# Fitting a minibinder to an abasic site processing protein

How do you cover a greasy patch of protein without stranding the polar groups around it? That is the problem posed by our target, an abasic site processing protein from Bacillaceae, where hydrophobic side chains lie among exposed backbone and mostly positive charges. Every structure and outcome I describe is a computed prediction, untested by experiment.

Here is the target: MCGRFSLTTELHKLEERFFLENAKNLEYQISYNIAPGQPILAIVQGEFKNRAGYLHWGLVPSFAKDKKIGYKMINARAETLHEKVSFRKLLERKRCIIPADGFYEWKKQNGEKKPIRFTQTNEQPFAFAGLWDRWVTKDEEMVSCTLVTTRPNKLVEGVHDRMPVILKEEHEKIWLSRQELTRSEISDMLQPFEADHMQAYEVSAVVNSPRNNGPECIESL

And here is the starting binder, 91 residues long: NKEELMEELERNIEQYDFYDMYLENIEEELSPEDKEYFKKLEKIRSKYRKEYLRRKEKNDLSEEDYRELIKIFKELVKKAKKLADYYKKQQ

In silico complex, binder last:
């Protein structure tokens, strides 16, 4: 399960990196320790550039009768998305990007769980592949998302048996577009990110509690 | 008619896939026995969905075939929902 990440990149850098048309209107705050059930920053295609907004992390599909089940629906496995009726419709029209600059996984070693932070070697922000949906009842509206996961690359496999899909930059525009994508094109985009372009290091157990949101969460031990 | 039966089948497959996603996301919380049970449900779903898609492409499904598939997927939904509801009450 991929359930923790950081976005500490300044807004103007996100605007440039992801071509945002509405950055001035965002109430953006950095976070060292983003957890499930929070609103998280998501990016969708706009008219000429991209638009950013906040989505609940935990997918509540439009057909759901109860929003509470959505708190657990934080990941969708790339390997089976095409075969599941629930996700086929989202893959067609409700793709999004979730910007991040690092994610956390816990390595089991000698009965302990050690938090490991993964970043790009250049430490620049990157894009998780996401899917979103809008759930509406008489009294409520919720827009929510899930992160697409895949098998681990060589670096992550020493820590965890899943990793988030990180899109190659050349795939981001196509993923955000409204064009229909073949199963082969989707599968190609949802492959594990190259291990040689990532790095990993142990961080303090301070990150274990989602209430801790300081720079200590990203500091190397 | 076949069209109505196909739509009912697709709805049941969609309902199963919803509970399947929930169970996947809580897989680490499942007991070993419930993990094995979930794997069995996934194998049954995979088998009959493959058969359905293959036969649908060839247009060789009768109304009786659709009713049989609906029965199978309704039972899968019932089992997956029961398992998911057990764990949901613990949230």
């Amino acid at each position: 399960m991929c359930g923790r990440f950081s976005l500490t990149t300044e807004l103007h850098k996100l605007e440039e990196r992801f071509f945002l048309e509405n950055a001035k209107n965002l109430e953006y705050q950095i976070s060292y320790n983003i957890a499930p059930g929070q609103p998280i920053l998501a990016i969708v295609q706009g008219e000429f550039k991209n638009r950013a907004g906040y989505l609940h992390w935990g997918l509540v599909p439009s057909f759901a009768k109860d929003k509470k089940i959505g708190y657990k629906m934080i990941n969708a496995r790339a390997e089976t998305l095409h075969e599941k009726v629930s996700f086929r419709k989202l893959l067609e029209r409700k793709r999004c990007i979730i910007p991040a600059d690092g994610f956390y996984e816990w390595k089991k070693q000698n009965g302990e769980k050690k938090p490991i932070r993964f970043t790009q070697t250049n430490e620049q922000p990157f894009a998780f592949a996401g899917l979103w949906d809008r759930w509406v009842t008489k009294d409520e509206e919720m827009v929510s998302c899930t992160l697409v996961t895949t098998r681990p690359n060589k670096l992550v496999e020493g820590v965890h048996d899943r990793m988030p899909v990180i899109l190659k930059e050349e795939h981001e525009k196509i993923w955000l577009s409204r064009q229909e994508l073949t199963r082969s094109e989707i599968s190609d985009m949802l492959q594990p990110f190259e291990a040689d372009h990532m790095q990993a290091y142990e961080v303090s157990a301070v990150v274990n509690s989602p209430r801790n949101n300081g720079p200590e969460c990203i500091e190397s031990l | 008619n076949k069209e109505e039966l196909m739509e009912e089948l697709e709805r049941n497959i969609e309902q199963y896939d919803f509970y399947d996603m929930y169970l996947e996301n809580i897989e680490e919380e499942l007991s070993p026995e419930d993990k094995e049970y979930f794997k069995k449900l996934e194998k049954i779903r995979s088998k009959y969905r493959k058969e359905y898609l293959r036969r649908k492409e060839k247009n060789d499904l009768s109304e009786e075939d659709y009713r049989e598939l609906i029965k199978i997927f309704k039972e899968l939904v019932k089992k997956a929902k029961k398992l998911a509801d057990y764990y949901k009450k613990q949230q």

The binder's first helix supplies most of the interface. Each round mutates the working design, meaning the best one so far, and is judged against it.

## Round 1: F18M

We begin on the first helix, where binder F18 rests against target P61, F63, A64, I69 and M73. As a result of F18M, predicted affinity increases.

Methionine touches the same residues, and elsewhere a hydrogen bond and a salt bridge disappear, so the contacts don't explain the gain. Perhaps a flexible chain fits this patch more comfortably than a rigid ring. We keep M18.

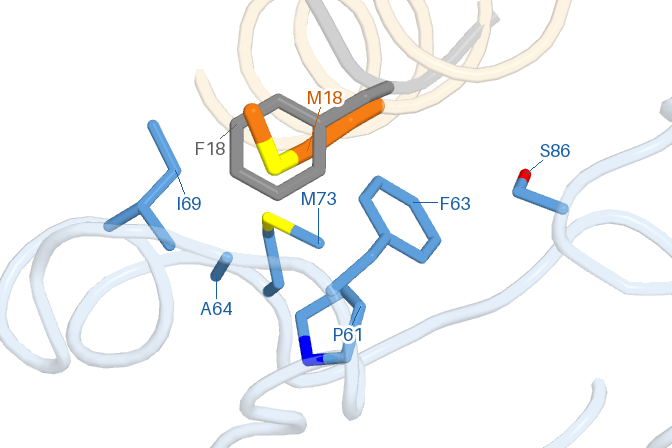
F18M beside target P61, F63, A64, I69 and M73, with the old side chain gray, the new one orange and target residues blue. In every panel, a dashed line is a polar contact in that particular model; some don't hold up in repeat predictions, and the text doesn't count them.

## Round 2: D17H

Next door, binder D17 lies against target K84 and hydrogen bonds to the backbone of V85. D17H appears to impair predicted binding severely.

Histidine keeps both contacts, but binder E24 loses its contact with target R77, and binder R45 its bond to the backbone of target E83. I suspect the ring is bulky enough to unsettle its neighbors. D17 stays.

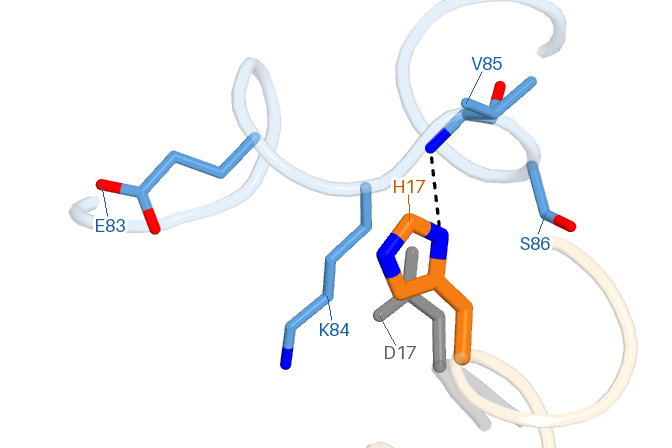
D17H beside target E83, K84, V85 and S86.

## Round 3: E10F, N25Y and Q91Y

On the first helix, binder E10 grazes target V85, while binder N25 touches target K72, M73 and N75 and bonds to the backbone of I74 and N75. The binder's last residue, Q91, meets target K72. It seems from the prediction that the E10F, N25Y, Q91Y variant binds far less strongly than the working design.

No reliable placement emerges, so we drop it. Losing asparagine's backbone bonds is a plausible cause, but we can't separate the three mutations.

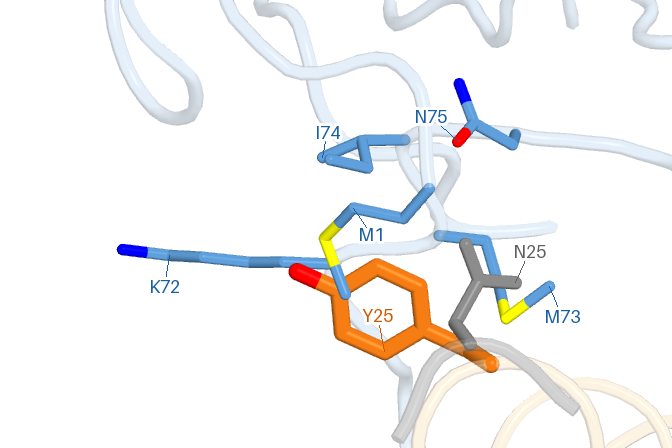
N25Y with target K72, M73, I74 and N75.

## Round 4: E24Y

Binder E24, on the first helix, leans on target R77 and forms a salt bridge with K84. Introduce E24Y and what you get is a steep decline in modelled binding.

Tyrosine still reaches target R77, but the salt bridge goes, as does the bond from binder N25 to target I74. The negative charge probably matters between these basic residues, and we retain E24.

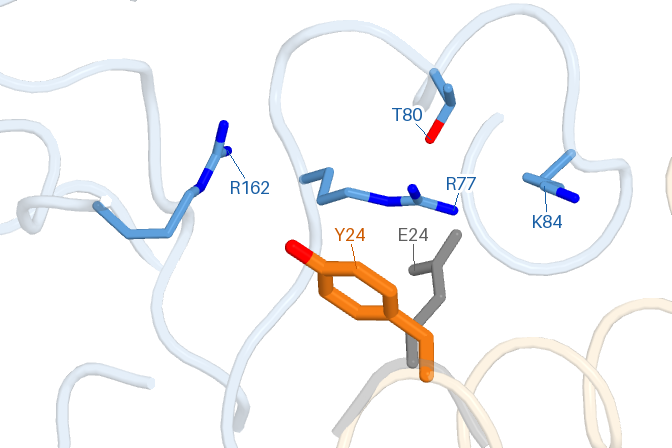
E24Y among target R77, T80, K84 and R162.

## Round 5: M18A, R45K and R49E

Binder M18 covers the hydrophobic patch. On the second helix, R45 bonds to the backbone of target E83, and binder R49 sits near the like charge of target R88. If I had to sum up the prediction for M18A, R45K and R49E in a word, it'd be "worse."

Alanine reaches only target F63, lysine hardly meets the target, and binder E49 bonds to the backbone of target V85 as binder D17 shifts to target S86. Uncovering the patch is the likeliest cost, though it isn't isolated. We keep none of these.

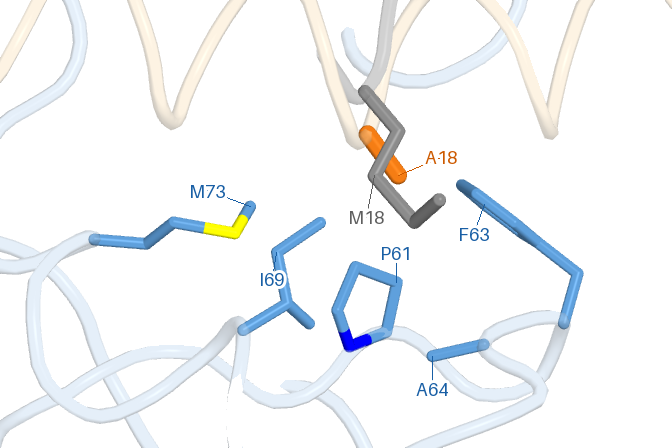
M18A facing target P61, F63, A64, I69 and M73.

## Round 6: D17N, D20S and M21N

Back on the first helix, binder D17 bonds to target V85, binder D20 pairs with target K84, and binder M21 nestles among target L59, M73, F87 and T146. The sequence containing D17N, D20S and M21N is predicted to bind far more loosely.

It finds no dependable pose, leaving no contacts to read. Removing two negative charges near target K84 may be responsible. The working design stands.

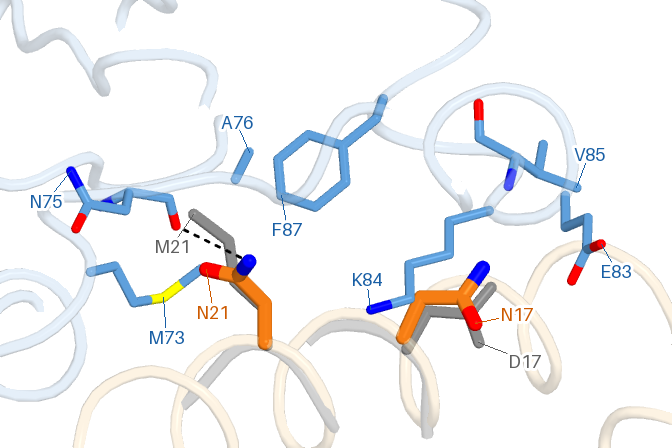
M21N and D17N with target M73, N75, K84, V85 and F87.

## Round 7: D20A, M21L and F38Y

Again we change the binder's salt-bridging D20 and pocket-filling M21, now with F38, a second-helix residue with no steady target contact. As a result of D20A, M21L and F38Y, computed affinity decreases sharply.

Alanine only brushes target K84. Leucine meets target M73, A76 and F87 but misses L59 and T146, and the tyrosine makes no lasting contact. The lost salt bridge is my suspect, since round 6 also removes that aspartate, but neither round isolates it. We discard the set.

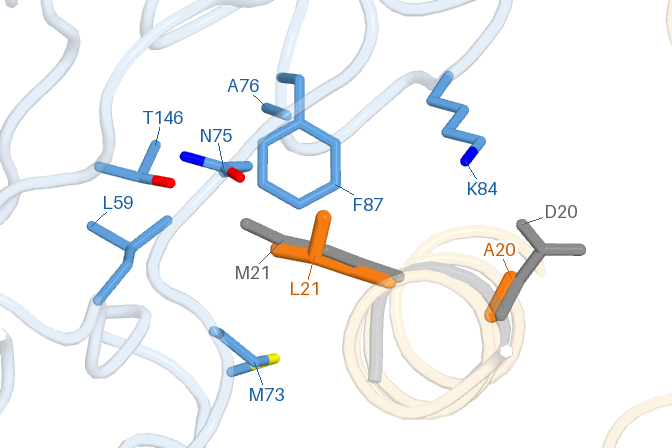
M21L and D20A with target L59, M73, A76, K84, F87 and T146.

## Round 8: E14M, D17Y and M21V

Binder E14, on the first helix, lies across target F63, V85 and S86. It changes along with the binder's backbone-binding D17 and pocket residue M21. Together, E14M, D17Y and M21V appear to impair modelled binding greatly.

Methionine loses target V85, tyrosine bonds to the backbone of target E83 instead of V85, and valine reaches only target M73 and F87. A ring at binder position 17 may again be the trouble. Nothing carries forward.

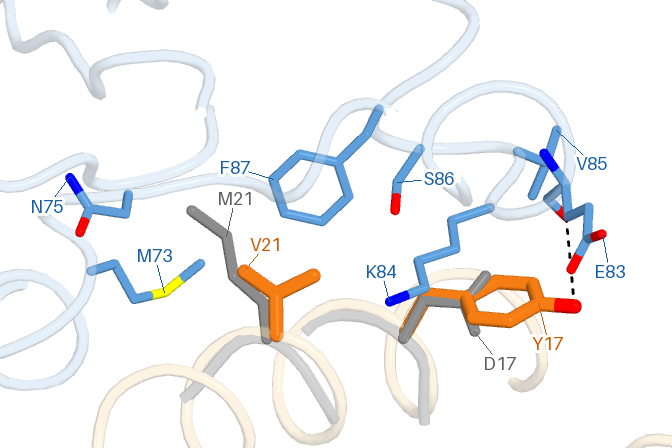
M21V and D17Y with target M73, E83, K84, V85 and F87.

## Round 9: E14Y, M21F and R49Q

Now take binder E14 beside target F63, binder M21 in its pocket, and binder R49 near target R88. It seems that the E14Y, M21F, R49Q variant binds, as modelled, about as strongly as the working design.

Tyrosine adds a hydrogen bond to target K89. Phenylalanine keeps the pocket contacts and adds target N75 and A76. Glutamine bonds to the backbone of target V85, while binder D17 shifts to target S86. Gains and losses may cancel, so added contacts need not mean progress. We keep the working design.

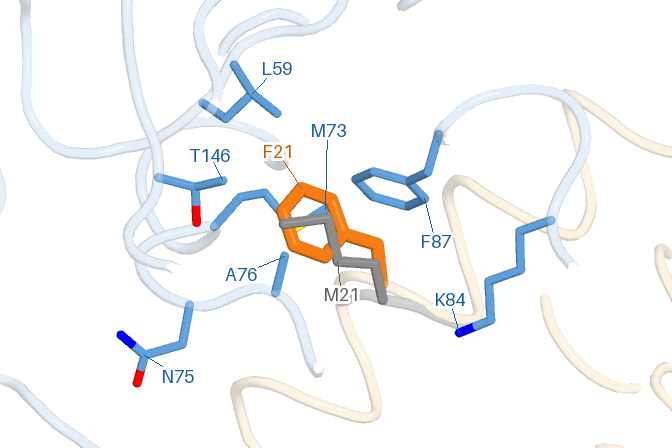
M21F among target L59, M73, N75, A76, F87 and T146.

## Round 10: D17K, Y22F and E29R

Along the first helix, binder D17 adjoins target K84, binder Y22 covers target I69, K72 and M73, and binder E29 pairs with that same K72. Introduce D17K, Y22F and E29R and what you get is a large decline in expected binding.

The binder can't be placed with confidence. Two charge reversals facing target lysines suggest repulsion, and the effect of the missing hydroxyl is unknown. We leave all three behind.

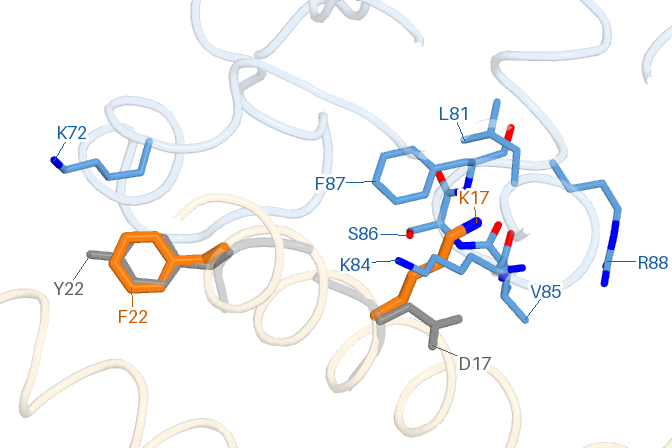
D17K and Y22F, laid onto the earlier design's pose, with target K72, K84, V85 and S86.

## Round 11: E14L

Here binder E14, which touches target F63, V85 and S86, changes alone. If I had to sum up E14L's predicted binding in a word, it'd be "weaker."

Leucine touches the same residues, so the contacts offer no explanation. Possibly this spot, near target K89, prefers a polar tip. E14 remains.

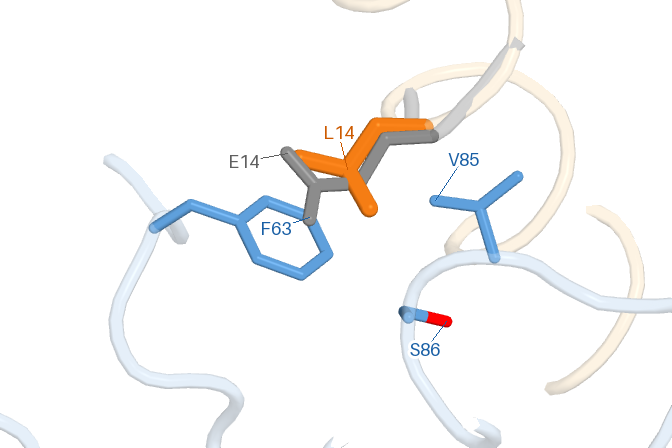
E14L against target F63, V85 and S86.

## Round 12: Y22L

Binder Y22, you'll recall, spans target I69, K72 and M73. The sequence containing Y22L is computed to bind more loosely.

Leucine holds target I69 and M73 but loses K72, and new hydrogen bonds elsewhere don't compensate. The broad ring probably gives the lysine's hydrocarbon stem a better surface to lie on. We stay with Y22.

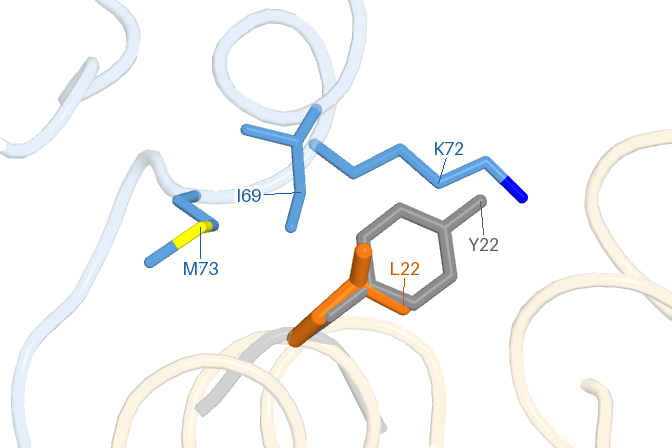
Y22L against target I69, K72 and M73.

## Round 13: M21N, E57D and K89A

Binder M21 contacts target L59, M73, F87 and T146. The binder's E57 and K89, on its second and third helices, have no steady target partners. As a result of M21N, E57D and K89A, predicted affinity increases.

Asparagine gives up target L59 and T146, keeps M73 and F87, and hydrogen bonds to the backbone of N75. That bond plausibly repays the lost packing, although the other mutations may contribute. M21N also appears in round 6, so its company evidently matters. All three join the working design.

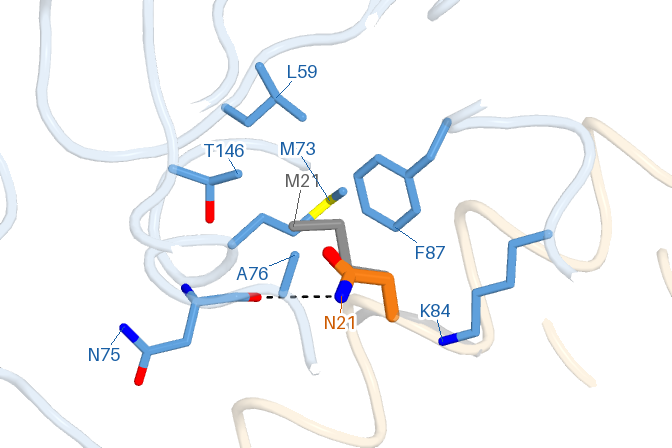
M21N among target L59, M73, N75, F87 and T146.

## Round 14: Q15P, D17L and K88N

On the first helix, binder Q15 touches target F63 and binder D17 bonds to target V85. On the third, binder K88 pairs with target D66 and touches I69. Q15P, D17L and K88N appear to impair predicted binding badly.

There is no trustworthy pose, and each mutation is suspect: proline disrupts helices, leucine's side chain cannot hydrogen bond, and asparagine cannot form a salt bridge. We set them aside.

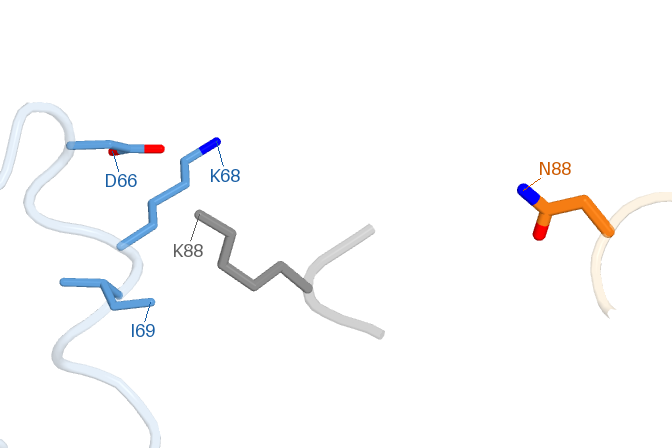
K88N, laid onto the earlier design's pose, with target D66, K68 and I69.

## Round 15: Q15F, D17N and R49E

Binder Q15 meets target F63, binder D17 meets target K84 and V85, and binder R49 now touches target E83 and bonds to its backbone. It seems that the Q15F, D17N, R49E variant binds, by prediction, more strongly than the working design.

Phenylalanine rests on target F63. Asparagine bonds to the backbone of target V85 and S86 and to the S86 side chain, while glutamate bonds to the V85 backbone. Binder E10 and E14 gain salt bridges to target K89, though the former loses one to target R88 and binder N25 loses its bond to target I74. An amide both donates and accepts hydrogen bonds, which may suit this stretch, but no mutation can claim the credit alone. We keep all three.

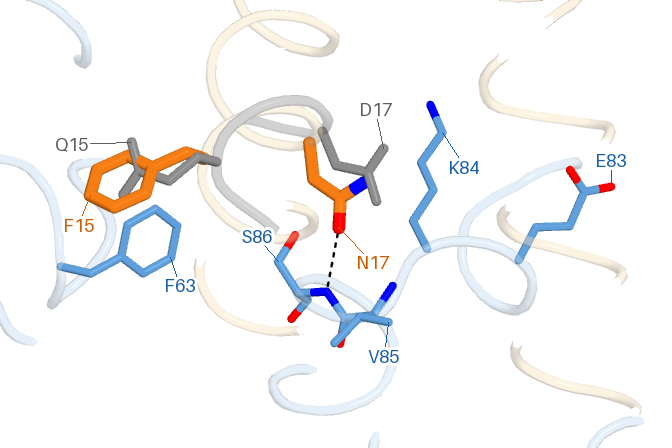
D17N and Q15F with target F63, K84, V85 and S86.

## What this target asks of a binder

The best design overall carries Q15F, D17N, F18M, M21N, R49E, E57D and K89A. It is predicted to bind far better than the start, with a confidently modelled interface.

Here is its sequence: NKEELMEELERNIEFYNMYDNYLENIEEELSPEDKEYFKKLEKIRSKYEKEYLRRKDKNDLSEEDYRELIKIFKELVKKAKKLADYYKAQQ

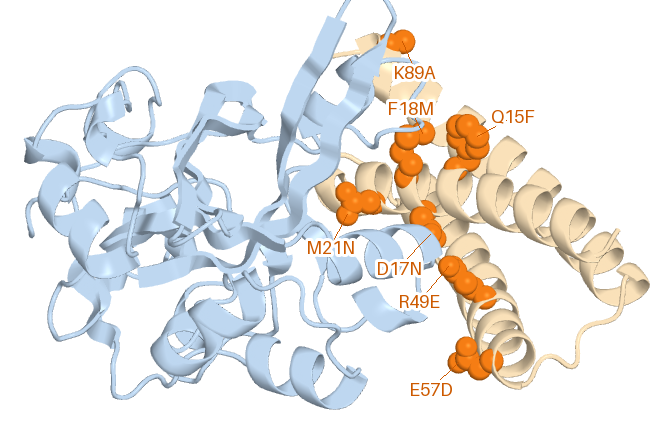
The final complex, with the target pale blue, the binder pale orange and side chains that differ from the start as orange spheres.

The predictions favor a first helix that covers the target's hydrophobic patch with a flexible methionine at binder position 18 and a tyrosine at 22. They favor small polar side chains at 17, 21 and 25, here all asparagines, that bond to the target's backbone. Around these, they favor acids: binder D20 and E24 for target K84, binder E10 and E14 for target K89, and binder E27 and E29 for target R77 and K72. The binder's F15 and E49 add supporting contacts.

The clearest things to avoid in the binder, each tested alone, are histidine at 17, tyrosine at 24, and leucine at 14 or 22. Less directly, the predictions argue against other bulky residues at 17, removing D20, shrinking M18, and pointing positive charges at the target's lysines.